# An antibody Fv against secondary thiamine-phosphate synthase

A histidine at the end of a helix marks this site on a bacterial secondary thiamine-phosphate synthase enzyme, with strands and an arginine-bearing loop nearby. All structures and outcomes below are computed predictions, not measurements.

Target: MLRQATQRLDIATQGRGLIAFTDSVRNWLHGEHFTTGLLTVFCRHTSASLLIQENADPDVCRDLIRFFDVIAPEDETRYIHRAEGPDDMPAHIRSALTATQLSIPIVEGRLVLGTWQGLYLFEHRRAPHRREIVLHVIGE

Starting Fv: VH: QVQLQESGPGLVKPSETLSLTCTVSGGSVRSAILSWIRQPPGKGLEWIGYIQTIGTENYNPSLRSRVTISVDTSKNQFSLKLSSVTAADTAVYYCAREYYGYSDDDPPEEIWGQGTMVTVSS VL: DIQMTQSPSSLSASVGDRVTITCQASQDVKKWLNWYQQKPGKAPKLLIYDASKLQTGVPSRFSGSGSGTDFTFTISSLQPEDIATYYCQQGNPGIYTFGLGTKVDIK

A model of the two together, with the target as the first chain:
């Protein structure tokens, strides 16, 4: 019969960057013993977002950060919304261009992530934050 | 190499709270499934419960009203409290850590502590 | 709460014998069943996980099979160092249950 489980992750960030959280999710699911199902990962923020991205070469993450620095720069002359500092509107743009949620199947007791796929929280603000990610699984 | 060591008083009076700590070295308490298991003298294994740093807690239904498991990431430790103990709670207490590595193809890492005897006696 | 019926409770066999231990779960536990070895005075050691998968460093004479409610653990050729008590353990949604154990001795 189908059942459900939920969990909340509280991830501390130290400025802009990609923070891997694959291990937290994988180990949580192993304790829940789903055989087949669907995991939804949801980021409860507008200035942080989610990616599934390469987990082997850190230069991939560095190049991604540099790319978003180019297309959503901290140039206050570009934005009408300026009340919350120079990195606020860029963070909203970067969040709008990336994912608020991820859907990952569970098959044969495992997330179907490829060998090189990691789950990342993409922090877009310069200051430290605590970010809430919600996990929801439905399956058997 | 991951190692686990139980610590705490070996003697506890009836009606008091049994309190044990498991210290993890060579690995982290983060993300892992952190369990307590006990074994009364000459008897089988009884799972007490587990905790994960993300907030998951699951307890043996027969003990749930008396048991609390907690984790301290700064000290890399996790702890057991069992309240209102009786002679029936006399047992060897084990802590255990189960961890699934970065690859789903790898077997689980599972390590137990050596166990510590706790006697409940006046 | 899931009950685990493990049998036999004890056995004696000669070196080289095939030894079989069974576990029956009161409910469907899918493949989520482990087998542990506990030598006297020591902590338990995981031998078999997910019903049939051999843990790292465990000799190939140990094996497991089954799914659902009926599970079997086999030592294909008993060795002197296999004197121990063996436990099955199920972990169906977040609640773990051990069998009562099977004490294995050498004749």
């Amino acid at each position: 019969m189908l059942r459900q489980a939920t969990q909340r992750l509280d991830i501390a960030t130290q400025g802009r960057g990609l923070i891997a959280f694959t291990d937290s999710v994988r180990n949580w699911l192993h304790g829940e013993h789903f055989t087949t199902g669907l995991l939804t990962v949801f980021c409860r923020h507008t200035s942080a977002s989610l990616l599934i991205q390469e987990n082997a070469d850190p230069d991939v993450c560095r190049d991604l950060i540099r790319f978003f620095d180019v297309i959503a720069p901290e140039d206050e002359t570009r934005y009408i919304h300026r009340a919350e500092g120079p990195d606020d509107m860029p963070a909203h743009i970067r969040s709008a261009l990336t994912a608020t949620q991820l859907s990952i199947p569970i098959v044969e007791g495992r997330l179907v992530l490829g060998t090189w796929q990691g789950l990342y929280l993409f922090e877009h603000r310069r200051a430290p934050h605590r970010r809430e990610i919600v996990l929801h699984v439905i399956g058997e | 190499q991951v190692q686990l060591q139980e610590s705490g008083p070996g003697l506890v009076k009836p009606s008091e709270t049994l309190s044990l700590t498991c210290t993890v070295s060579g690995g982290s308490v983060r993300s892992a499934i952190l369990s307590w298991i006990r074994q009364p003298p000459g008897k089988g294994l009884e799972w007490i419960g587990y905790i994960q740093t993300i907030g998951t807690e699951n307890y043996n239904p027969s003990l749930r009203s008396r048991v609390t498991i907690s984790v301290d990431t700064s000290k890399n430790q996790f702890s057991l409290k069992l309240s209102s103990v009786t002679a029936a709670d006399t047992a060897v207490y084990y802590c255990a850590r189960e961890y699934y590595g970065y690859s789903d193809d790898d077997p689980p890492e599972e390590i137990w502590g050596q166990g510590t005897m706790v006697t409940v006696s006046s | 709460d899931i009950q685990m019926t493990q049998s036999p409770s004890s056995l004696s066999a000669s070196v080289g014998d095939r030894v079989t231990i069974t576990c029956q779960a009161s409910q469907d536990v899918k493949k989520w069943l482990n087998w542990y070895q506990q030598k006297p005075g020591k902590a338990p050691k995981l031998l078999i996980y997910d019903a049939s998968k051999l843990q790292t460093g465990v000799p190939s004479r140990f094996s497991g099979s089954g799914s659902g409610t009926d599970f079997t653990f086999t030592i294909s050729s008993l060795q002197p160092e296999d004197i121990a008590t063996y436990y099955c353990q199920q972990g169906n949604p977040g609640i773990y249950t051990f069998g009562l154990g099977t004490k294995v001795d050498i004749k």

HC and LC denote the antibody's heavy and light chains, each numbered sequentially. Residues without a chain label belong to the target. Each trial modifies the baseline, the best design so far.

## CDR-H3 and CDR-L3 along the helix

Trial 1 changes HC Tyr100 to Arg, HC Gly101 to Ser and HC Asp105 to Thr. Binding is expected to fall far below the baseline's. In CDR-H3, HC Tyr100 normally rests on target His30 and bonds through its backbone to Asn27, the HC Gly101 backbone bonds to Arg26, and HC Asp105 grazes Arg110. The variant has no reliable pose, perhaps because it adds positive charge near two arginines.

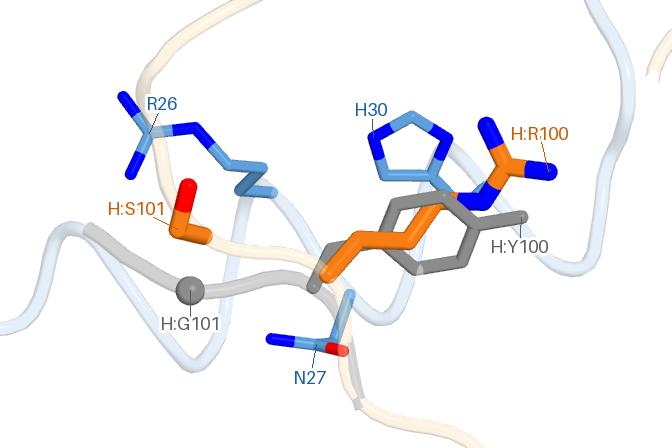
HC Tyr100 to Arg and HC Gly101 to Ser are overlaid on the earlier pose beside Arg26, Asn27 and His30, with old side chains gray, new ones orange and target residues blue. Throughout, dashed lines are the polar contacts of just the one model drawn; the text goes by what most predictions agree on, which may be fewer bonds.

Consider trial 2: HC Gly101 to Val, LC Gly91 to Pro and LC Gly94 to Asn. Predicted affinity is sharply lowered, and placement is uncertain. In CDR-L3, LC Gly91 had made a backbone hydrogen bond to target His33, while LC Gly94 brushed Gly31. Replacing three glycines may crowd or reshape both loops.

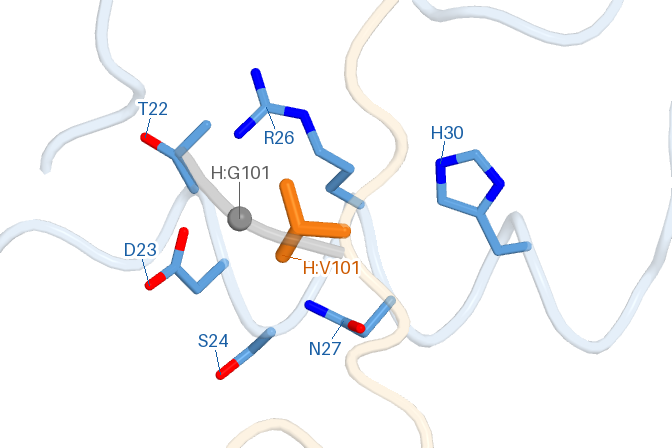
HC Gly101 to Val is overlaid on the earlier pose near Asp23, Arg26 and Asn27.

In trial 3, HC Tyr99 to Arg presumably makes the binder far inferior to the baseline. The tyrosine hydrogen-bonds to target Asp23 and lies against Asn27. Arginine could in principle pair with Asp23, yet no convincing complex emerges, suggesting that the ring matters.

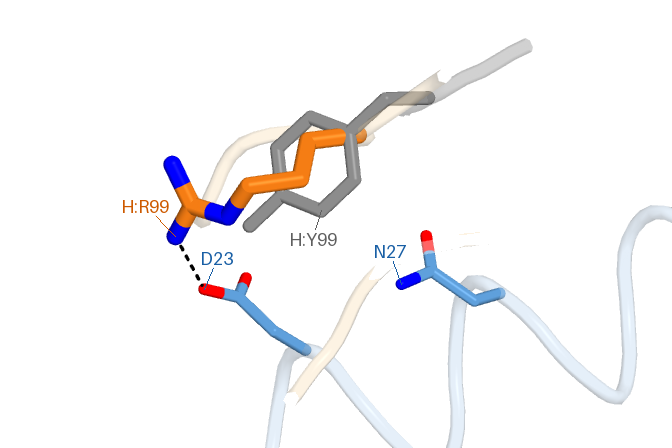
HC Tyr99 to Arg is shown with Asp23 and Asn27.

For trial 4, HC Tyr100 to Leu with LC Tyr96 to Glu, we would expect much weaker binding. The substitutions remove one ring from target His30 and another, in CDR-L3, from the edge of His33. Either loss could account for the unsettled pose.

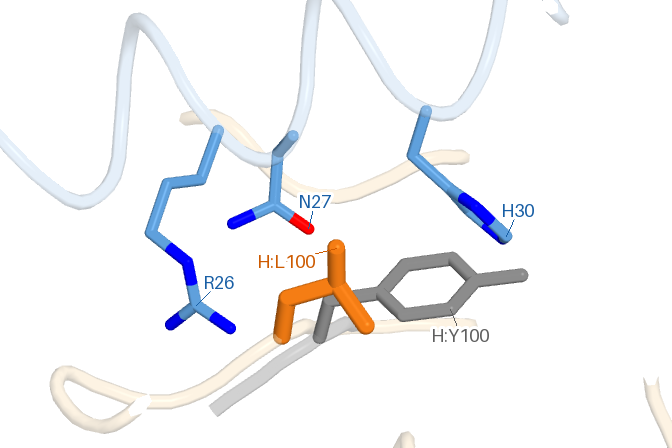
HC Tyr100 to Leu is shown with Arg26, Asn27 and His30.

Trial 5 carries HC Asp104 to His and LC Pro93 to Trp, and shows a predicted loss of affinity. The histidine hydrogen-bonds to target Arg110 and Leu113, but the aspartate's salt bridge to Arg26 disappears, as does the HC Tyr102 backbone bond to that arginine. Tryptophan, like proline, leans on Arg3. A looser hold on Arg26 may contribute.

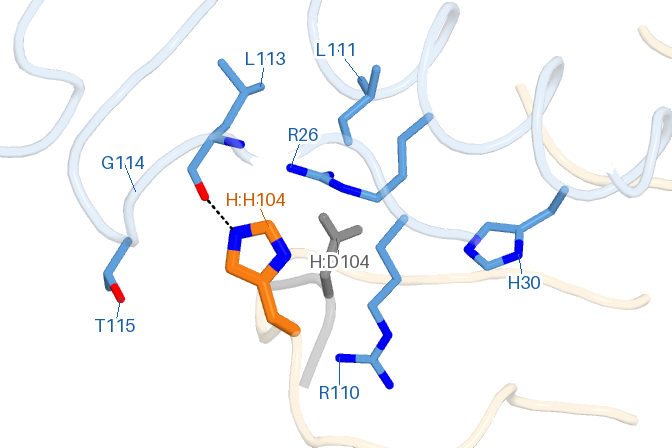
HC Asp104 to His is shown with Arg26, Arg110 and Leu113.

## The rim of the site

In trial 6, HC Ser31 to Asp, predicted recognition is greatly improved. This CDR-H1 serine touches target Asp23 and hydrogen-bonds to Ser24; aspartate keeps the bond and packs against Ser24. A carboxylate is a good hydrogen-bond acceptor, although these contacts hardly explain so large a gain. The variant becomes the baseline.

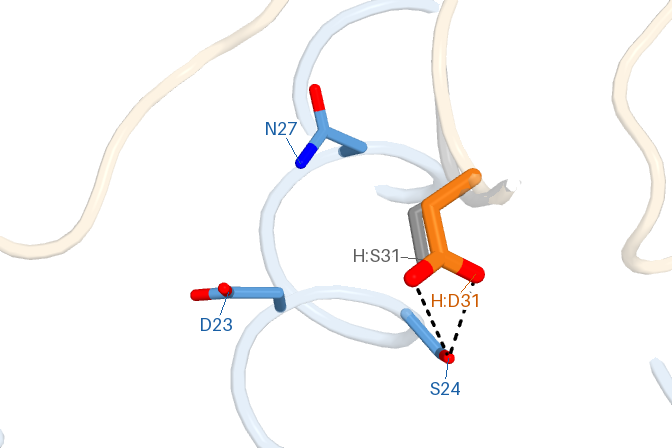
HC Ser31 to Asp is shown with Asp23, Ser24 and Asn27.

Once trial 7 changes HC Asp104 to Asn, HC Glu110 to His and LC Lys31 to Leu, binding is expected to increase. Asparagine stays against target Arg110 and bonds to the Leu111 backbone, giving up the Arg26 salt bridge and a backbone bond to Arg110. HC position 110 makes no lasting contact either way. In CDR-L1, leucine loses the lysine's bond to the Glu108 backbone. The HC Asp105 salt bridge to Arg110 and the LC Gly94 backbone bond to Gly31 also vanish, so the contacts leave the gain unexplained. All three substitutions carry forward.

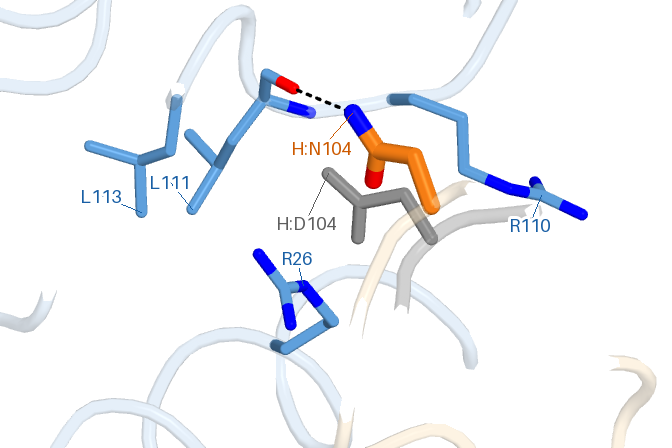
HC Asp104 to Asn is shown with Arg26, Arg110 and Leu111.

Consider HC Thr56 to Ser with LC Leu31 to Ile, trial 8. Predicted affinity is raised, and both are kept. In CDR-H2, serine gives up threonine's hydrogen bond to target Gln7, but the HC Ile54 backbone gains one. The smaller residue may let the loop settle against the strand. LC Ile31, like the leucine, only skims Thr35.

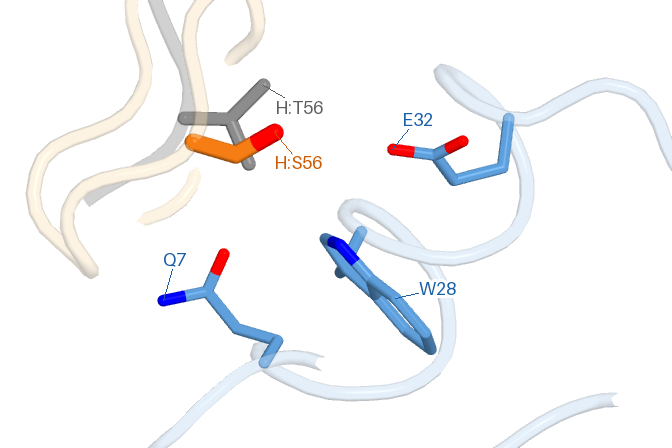
HC Thr56 to Ser is shown with Gln7, Trp28 and Glu32.

## The heavy-chain loops from strand to helix

In trial 9, HC Gly101 to Ile with LC Pro93 to Glu presumably yields a far inferior binder. The Fv docks differently: position 101 of the HC leaves target Arg26 for Leu9, Phe21 and Ser24, and LC Glu93 lies far from the proline's partner, Arg3. The original arrangement may lack room for isoleucine.

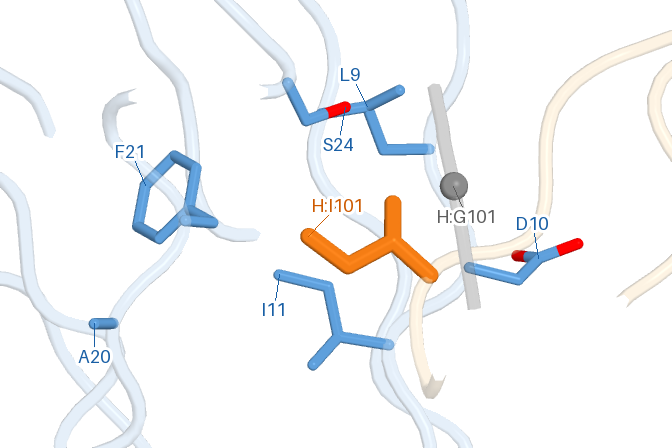
For HC Gly101 to Ile, the old binder is overlaid on the new pose near Leu9, Phe21 and Ser24.

For trial 10, HC Gly55 to Arg with HC Asn104 to Glu, we would expect much weaker binding. No dependable pose remains. Arginine may overfill the CDR-H2 turn beside target Gln7, while glutamate lacks the amide donor that asparagine can offer the Leu111 backbone.

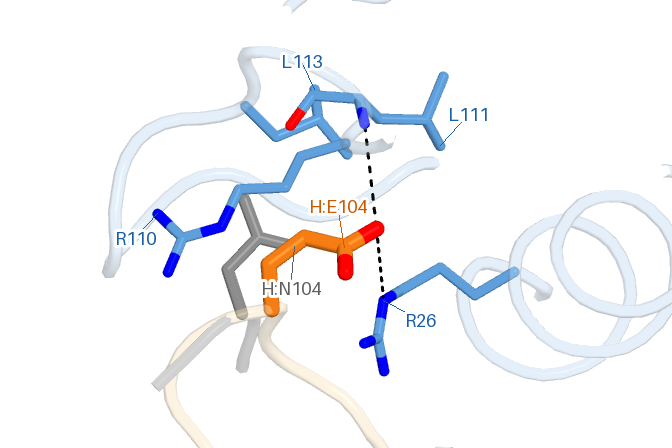
HC Asn104 to Glu is shown with Arg26, Arg110 and Leu111.

Trial 11, HC Ile33 to Asp, shows a large predicted loss of affinity. This CDR-H1 position trades packing on target His30 for a hydrogen bond to it. Other bonds form to Asn27, Leu113 and Thr115, but HC Ile54 loses its bond to Gln7 and LC Pro93 leaves Arg3. The new bonds probably cannot repay the cost of burying a charge in place of a nonpolar group.

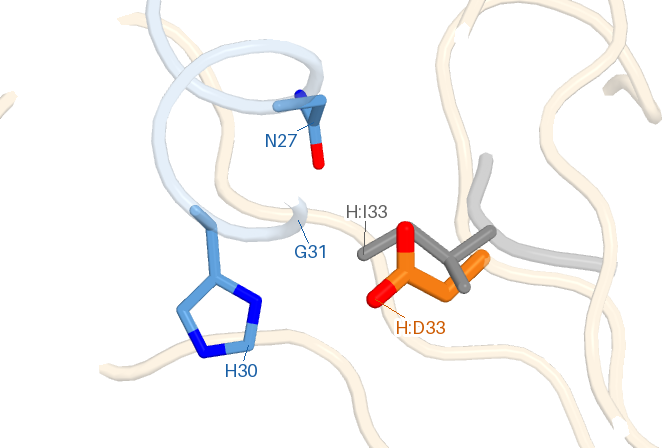
HC Ile33 to Asp is shown with Asn27, His30 and Gly31.

In trial 12, HC Tyr100 to Trp with HC Asp106 to Glu, predicted recognition improves. Tryptophan loses the tyrosine's hydrogen bond to target His30, retains the packing on Arg26 and His30 and the backbone bond to Asn27, and also reaches Arg110. HC position 106 has no persistent contact. The broader ring, well suited to arginine neighbors, is a plausible but untested cause. Both substitutions join the baseline.

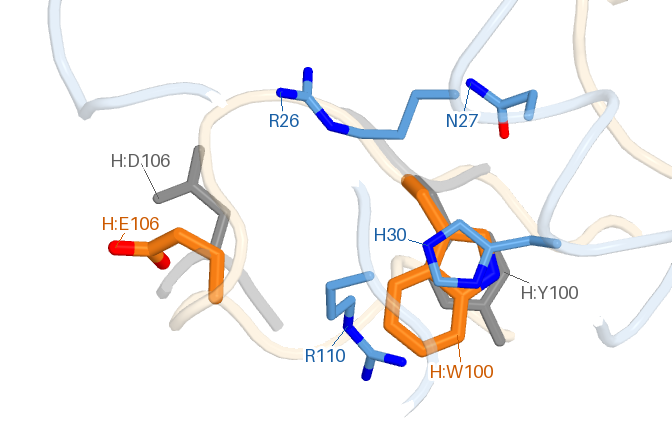
HC Tyr100 to Trp and HC Asp106 to Glu are shown with Arg26, Asn27, His30 and Arg110.

Once trial 13 changes HC Gly55 to Tyr, HC Asn58 to Leu and LC Tyr96 to Ile, binding is expected to drop steeply. The two CDR-H2 residues had only grazed target Gln7 and Glu32, whereas LC Tyr96 now packs on His33 in the baseline. Crowding at the turn or loss of that ring could explain why the variant cannot be placed reliably.

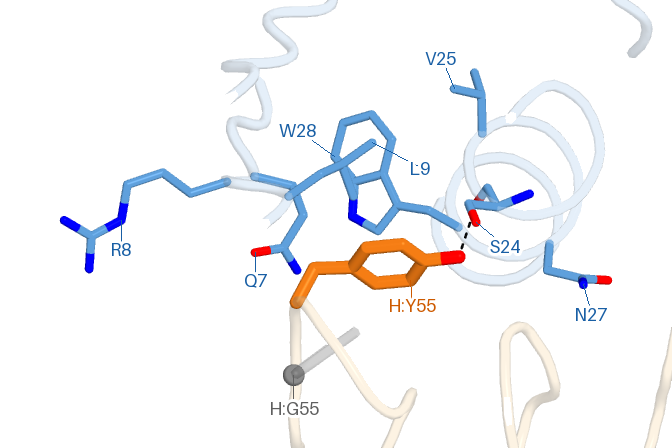
HC Gly55 to Tyr is shown with Gln7, Leu9 and Trp28.

Consider trial 14, HC Gly55 to Phe with LC Gly91 to Ser. Predicted affinity is greatly lowered, with the pose again unresolved. The glycines beside target Gln7 and His33 may allow a close approach or backbone angles that larger residues resist.

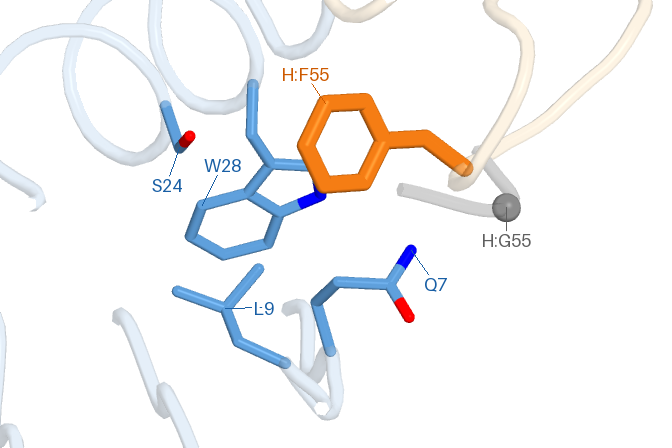
HC Gly55 to Phe is shown with Gln7, Leu9 and Trp28.

In trial 15, HC Tyr99 to Phe presumably leaves binding on par with the baseline. The hydrogen bond to target Asp23 goes, and HC Asp31 sits near that like charge, but the ring still covers Asp23 and Asn27. Together with trial 3, this suggests that the ring matters more than its hydroxyl. Tyrosine stays.

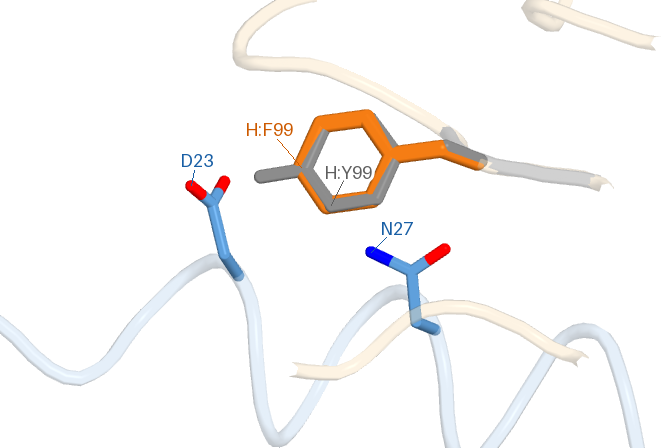
HC Tyr99 to Phe is shown with Asp23 and Asn27.

## The loops beyond the helix

For trial 16, HC Tyr50 to Asn with LC Lys53 to Arg, we would expect weaker binding. The CDR-H2 tyrosine packs on target Gly31 and bonds to its backbone; the shorter asparagine makes no steady contact. In CDR-L2, arginine preserves lysine's like-charge approach to Arg110. LC Pro93 also leaves Arg3, so lost packing is a likely cause.

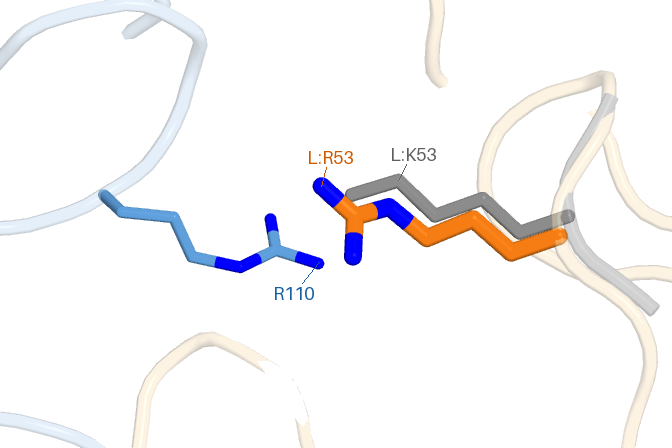
LC Lys53 to Arg is shown with Arg110.

Trial 17, LC Lys30 to Tyr with LC Tyr96 to Val, shows a large predicted loss of affinity. The new CDR-L1 ring packs on target Thr35, which lysine only brushed, but valine loses His33. HC Asp31, HC Tyr50 and HC Trp100 also lose packing on Asp23, Gly31 and Arg110, respectively, suggesting a wider loosening.

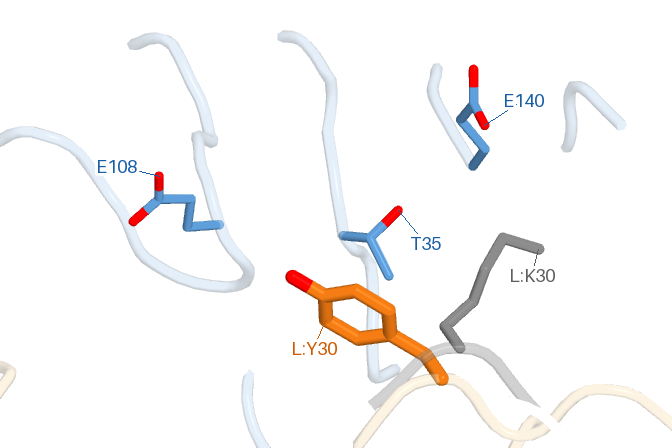
LC Lys30 to Tyr is shown with Thr35, Glu108 and Glu140.

## The whole interface

The best design comes from trial 12. It has a confidently modeled interface and is predicted to bind far better than the start. It carries HC Asp31, Ser56, Trp100, Asn104, Glu106 and His110, plus LC Ile31.

Final Fv: VH: QVQLQESGPGLVKPSETLSLTCTVSGGSVRDAILSWIRQPPGKGLEWIGYIQTIGSENYNPSLRSRVTISVDTSKNQFSLKLSSVTAADTAVYYCAREYWGYSNDEPPEHIWGQGTMVTVSS VL: DIQMTQSPSSLSASVGDRVTITCQASQDVKIWLNWYQQKPGKAPKLLIYDASKLQTGVPSRFSGSGSGTDFTFTISSLQPEDIATYYCQQGNPGIYTFGLGTKVDIK

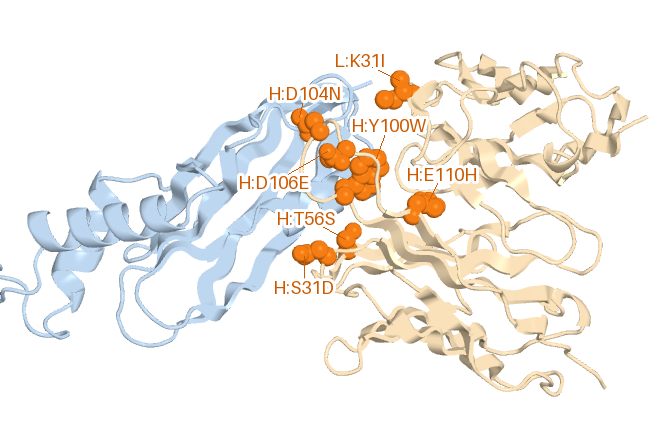
The final complex shows the target in pale blue, the binder in pale orange and side chains that differ from the start as orange spheres.

The predictions favor rings and nonpolar groups along the target helix: Tyr or Phe at HC 99 over Asp23 and Asn27, HC Trp100 across Arg26, His30 and Arg110, and HC Ile33 against His30. HC Asp31, facing Ser24, is the one substitution shown to help by itself.

Around this core, the favored design places HC Tyr50 on Gly31, HC Ile54 on Gln7, Leu9 and Trp28, and LC Trp32 and LC Tyr96 on His33. The amides of HC Gln52 and HC Asn104 bond to the target backbone, and LC Asp50 pairs with Arg110.

The predictions argue against arginine at HC 99 and aspartate at HC 33. They also discourage replacing HC Gly55, HC Gly101, LC Gly91 or LC Tyr96, although these were only changed alongside other residues. Overall, they favor close packing and backbone hydrogen bonds over simply matching the target's charges.